The target is a zinc finger CGNR domain-containing protein from Actinomycetota.

Target sequence: MGLPSAPLRSGRLSIDLTWTLRFRNVKPTEMLRTPNDLRAWSTSHGLPTSGRLNDHELEQFREFREVLFGAFTRAADGLALPAAQRRLLNAAAALPPYRPALTRTNTIILEHDGSGVVAALNAIARDALELLALQDGRLRRCEGPKCALIFHDESRPGTRRWCDTARCGNRVNTHTYRQRRTIRTDEA

Starting minibinder sequence: SAEEQRRIREALDRLAEELDRLLRKNARRRAAGDAGDDPSARLVRRRLERAFFAYLRATVRHDRAQ

Co-folded model of the target and the binder:
């Protein structure tokens, strides 16, 4: 199984954090291996941080990611969040946010205190609260073989089965096509 | 533990209330033309951050123990 191309995007900031640990049920593959990986991930998602993060900040992000994954998994199963998880997400959403400012050239920058990790967690938590509040039945497990990702189906039909049709959907469709082709070849 | 999580959560809630109070106080001082914010908000904010990360760690440890 090859590693996904970076950046992998779900359309939701909070889900994107959970996608940084891949293949959880088979051979877990950590994409946030170093503080620099975290800084690069955060920057690419519009979450500016200081140029130097440390191992404690990396660990804190990974821990928050796992809480998010647990919450999204329960939501996908139609289960209520444990009170501790709900309170933790609410607390993160109350942390100091980024402060937007307009530059002289009319571009937006995001100011933050400290390293920016707190503001980044705040932004991620706010997205998670909005997502969990939808309760639209569209937060789901990917049906791809060996894929453990959770996604939110934002398609109009609302019948999406894979986190990324090009990656997980193609694997399933290719397998089905080959089986049908094998049957047709035997008949011919 | 569950009790440790509860203690940290209660501290977190109290700090959030205090921060909200101080931010409202600073807003009133600015509206009244007073110079400078009360520095206590910065201190409470840092304690809130520490309590948040302690709660996060405790929550993860509890989940692993199950």

All structures and binding effects described here are computed predictions, not measurements.

The first design makes the edit F52Y in the binder's second helix, where the phenylalanine sits among the target's F64, L88, A91, A92 and L95. The edit is predicted to weaken binding, so F52 stays. The tyrosine hydrogen-bonds to the backbone of L88 but loses F64, and binder Y55 loses its hydrogen bond to the backbone of target A84. Fitting a hydroxyl into this nonpolar pocket probably shifts the ring and its neighbours.

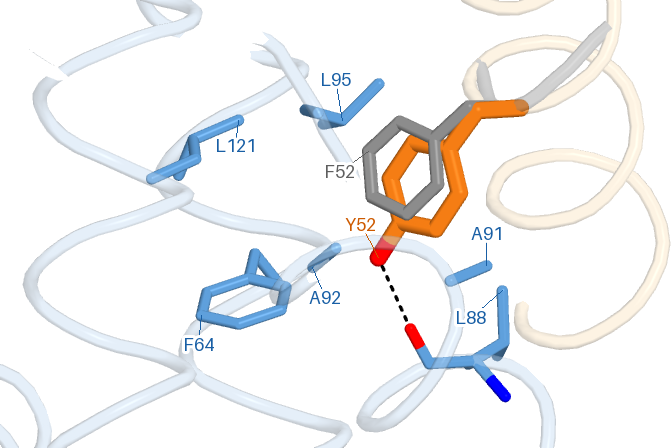
F52Y, with the old side chain in gray, the new one in orange, and target F64, L88, A91, A92, L95 and L121 in blue. Throughout, dashed lines are the polar contacts of just the one model drawn; the description keeps to bonds found in a majority of the models.

F53N replaces the adjacent phenylalanine, which rests against target Q60, V118 and L121. This design scores far below the starting one. The binder cannot be placed reliably on the target, so there are no new contacts to interpret. A small polar amide is presumably a poor substitute for a ring covering hydrophobic side chains.

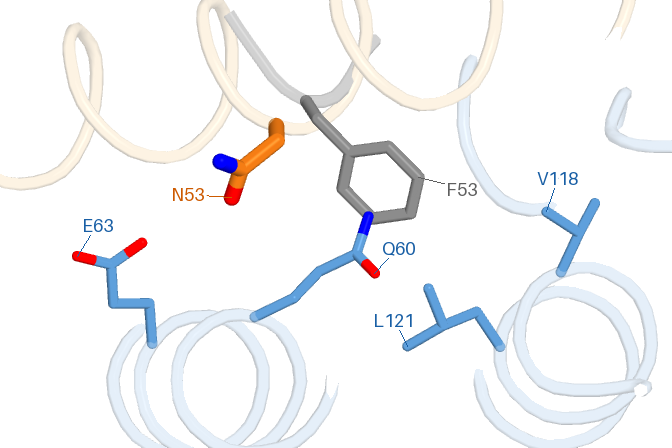
F53N, shown with target Q60, E63, V118 and L121.

In the first helix, R9A removes an arginine that lies against the target's R87. The modelled interaction gets stronger, and R9A is carried forward. The alanine only grazes R87, and binder L12 loses its contact with target A91. Relieving the repulsion between two positive charges likely outweighs the lost packing.

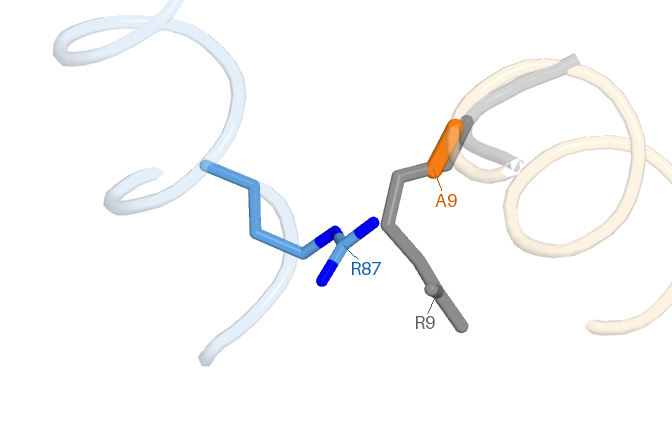
R9A beside target R87.

With R9A in place, F53T changes the ring that meets target Q60, V118 and L121. Predicted binding is much weaker than for the best design so far. Threonine hydrogen-bonds to Q60 but no longer reaches V118 or L121, and binder R57 stops packing against target E63. Together with F53N, this suggests that the position needs hydrophobic bulk, which a hydrogen bond does not replace.

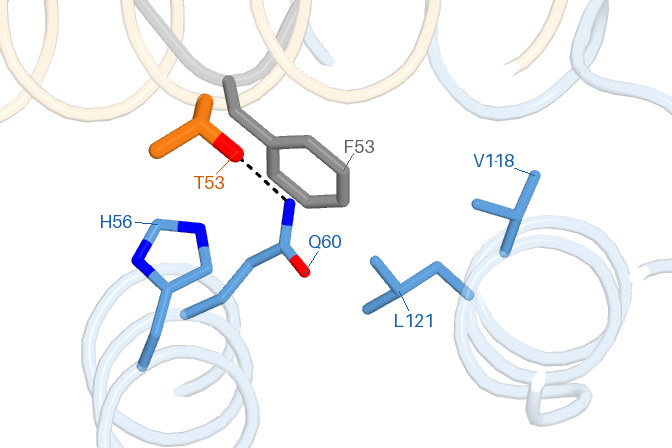
F53T with target H56, Q60, V118 and L121.

L48Y alters a second-helix leucine that has no steady contact with the target. The design scores above R9A alone, making R9A/L48Y the best design so far. The tyrosine lies against target A91, A94 and L95 and hydrogen-bonds to the backbone of A91. Its longer reach appears to extend the interface, over alanines small enough to leave the backbone accessible.

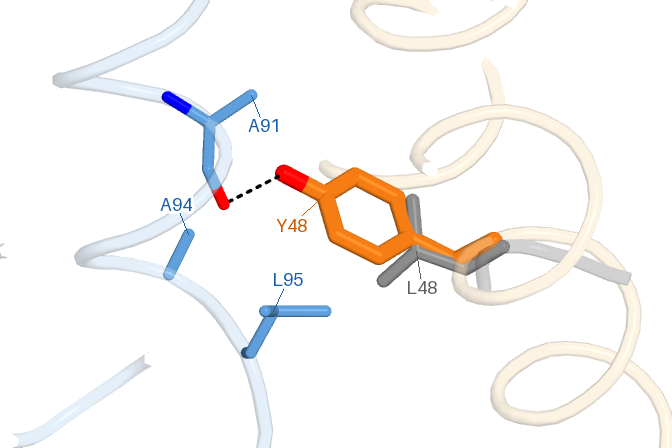
L48Y with target A91, A94 and L95.

Y55F takes the hydroxyl from a tyrosine that touches target A84, R87 and L88 and hydrogen-bonds to the A84 backbone. Predicted binding is about the same, and Y55 is retained. Phenylalanine keeps the packing without the hydrogen bond, so the ring seems to do most of the work here.

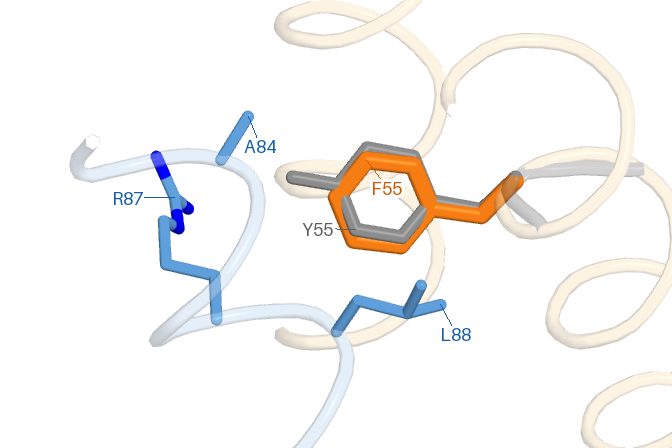
Y55F alongside target A84, R87 and L88.

D34E lengthens an acidic residue in the binder's loop that makes no lasting target contact. The modelled interaction is essentially unchanged, and the edit is not kept. Glutamate likewise finds no partner, as might be expected for a conservative change away from the interface.

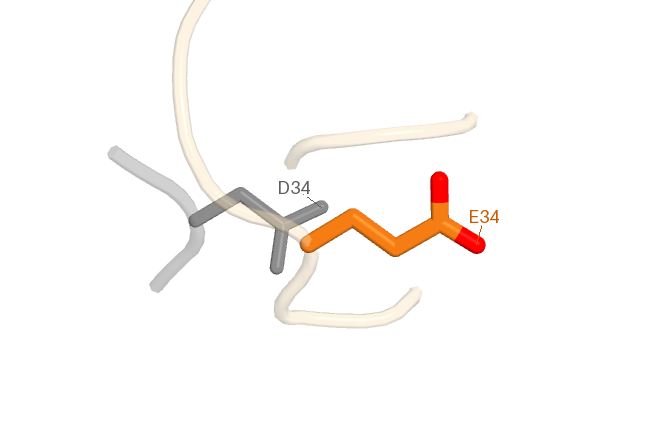
D34E, with no target residue near enough to draw.

Y48M exchanges the tyrosine that covers target A91, A94 and L95 and bonds to the A91 backbone. This design scores below the best design so far. Methionine touches only L95, and a salt bridge between binder D13 and target R87 also disappears. Both leucine and methionine trail tyrosine, suggesting that hydrophobicity alone is not enough, although these designs do not separate the ring's contribution from the hydroxyl's.

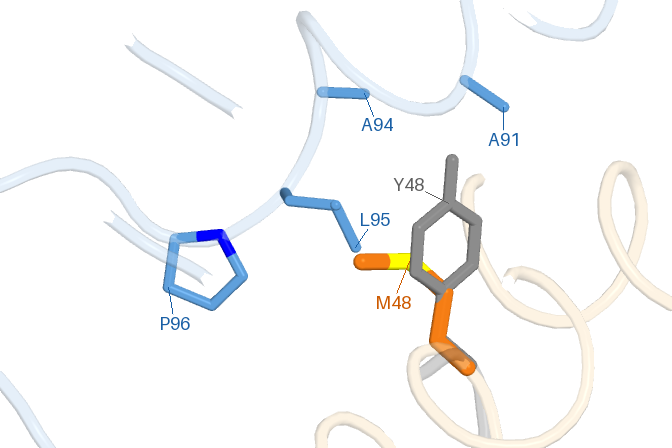
Y48M with target A91, A94, L95 and P96.

L19F enlarges a first-helix leucine with no consistent target contact. The modelled interaction gets weaker. The phenylalanine reaches target A91, and binder R45 gains a salt bridge with target D113. These added contacts do not explain the result, and L19 stays.

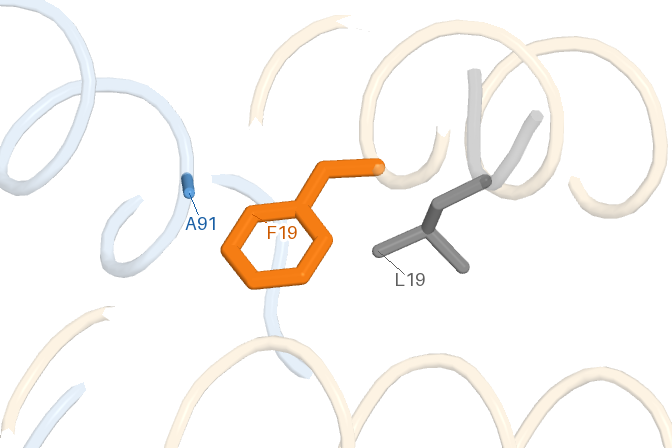
L19F near target A91, with the old binder laid onto the new pose.

A35E puts a negative charge on a loop position that does not engage the target. The design scores about level with the best design so far and is set aside. The glutamate makes no steady target contact either, and probably faces solvent.

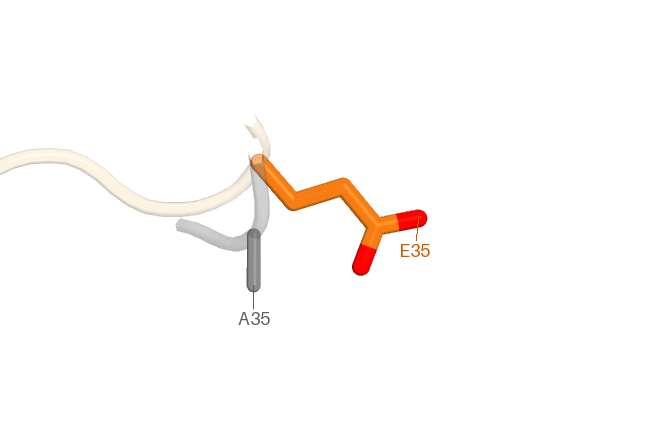
A35E, with no target residue within drawing range.

E49W replaces a second-helix glutamate that leans on target V118. The edit is predicted to weaken binding greatly. Tryptophan touches the same valine and gains no other partner, so the contacts leave the drop unexplained. The indole may be too bulky, or the lost negative charge may matter in this arginine-rich binder.

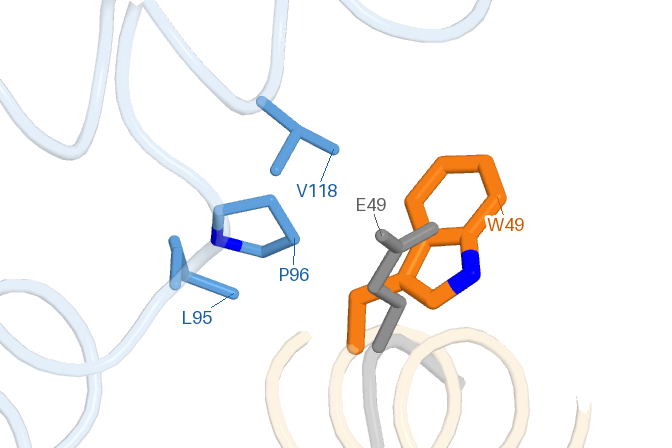
E49W with target L95, P96 and V118.

Further along that helix, V60K changes a valine in contact with target E63. Binding is predicted to weaken. The lysine still touches E63 and forms a salt bridge with target E59, but binder R57 loses its packing against E63. An exposed salt bridge often gains little in competition with water, and here it may not repay the disturbance to R57.

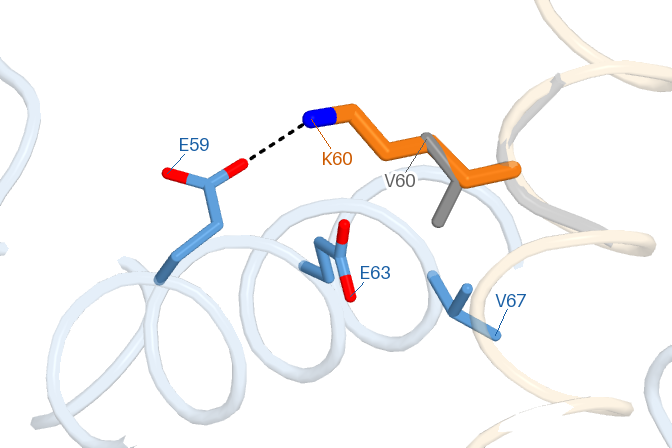
V60K with target E59, E63 and V67.

Q5D edits a first-helix glutamine that only brushes target A84. The result scores below the best design so far. Aspartate has no steady target contact, and the salt bridge from binder D13 to target R87 is lost. The cost may therefore be indirect, through a change in how the first helix sits.

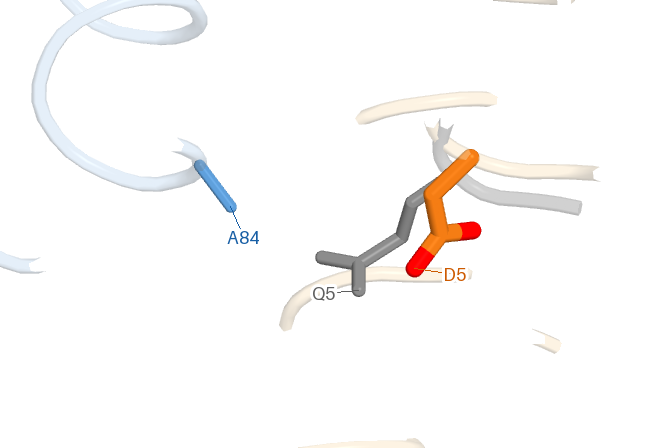
Q5D near target A84.

L56S shortens a binder leucine nestled against target E63, F64 and L88. The modelled interaction becomes weaker. Serine keeps only L88, while binder T59 picks up a contact with target V67. The small polar side chain probably leaves a gap over F64 that this new contact cannot offset.

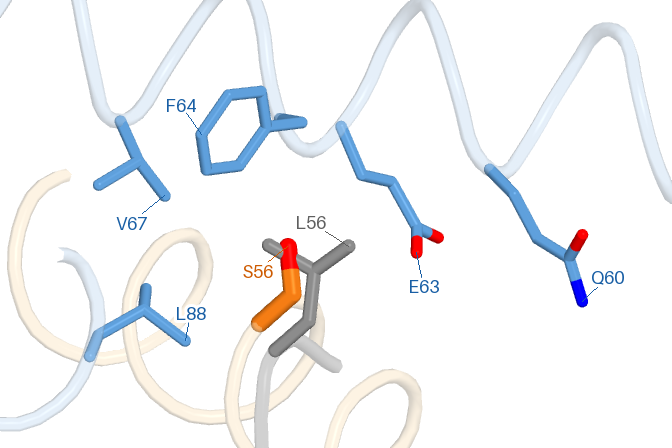
L56S among target Q60, E63, F64, V67 and L88.

E10R reverses the charge of a first-helix residue in marginal contact with target R87. Predicted binding hardly changes, and E10 is retained. The arginine makes no steady target contact, which may be why a positive charge is tolerated here, whereas the one at position 9 lies right against R87 in the starting design.

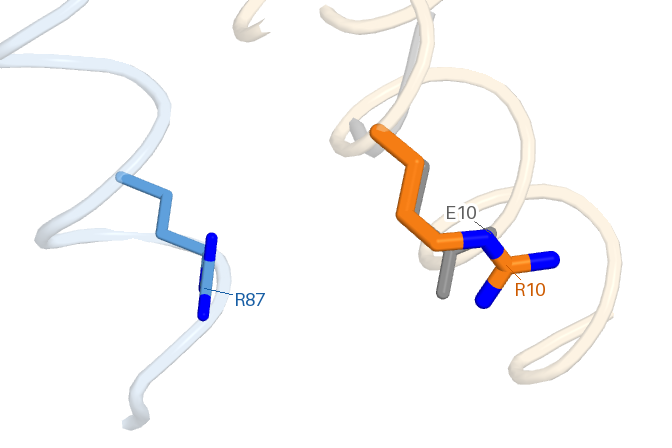
E10R near target R87.

The best design overall is R9A/L48Y, which scores far above the starting design and has a confidently predicted interface.

Final sequence: SAEEQRRIAEALDRLAEELDRLLRKNARRRAAGDAGDDPSARLVRRRYERAFFAYLRATVRHDRAQ

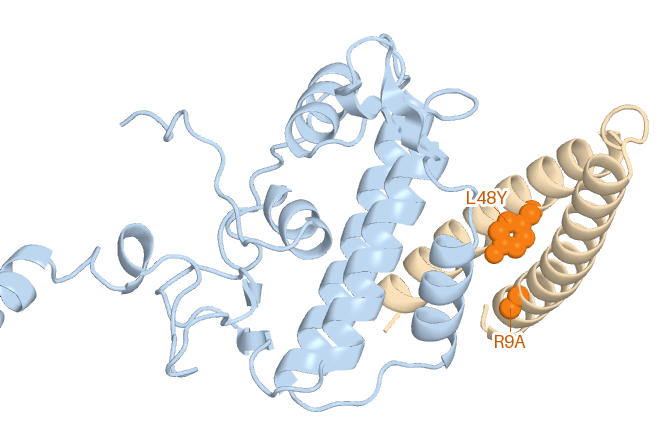
The final complex, with the target in pale blue, the binder in pale orange, and the side chains changed by R9A/L48Y as orange spheres.

The predictions favor a binder whose second helix covers the target's hydrophobic surface with large side chains. Phenylalanine suits position 52, in the pocket around target F64 and L88, and position 53, over target V118 and L121. Leucine at 56 also covers F64 and L88. Tyrosine at 48 extends the interface to target A91, A94 and L95, while either tyrosine or phenylalanine serves at 55. Around this core, the favored design pairs binder D13 with target R87 and binder R57 with target E63, and has a small, neutral residue at 9. Positions 10, 34 and 35 tolerate the edits tried.

The predictions disfavor small polar residues at 56 and especially 53, tryptophan at 49, a hydroxyl on the ring at 52, and a positive charge pressed against target R87. They also favor keeping binder Q5, L19 and V60 over aspartate, phenylalanine and lysine, respectively. On this surface, preserving existing packing is predicted to serve better than trading it for a new hydrogen bond or salt bridge.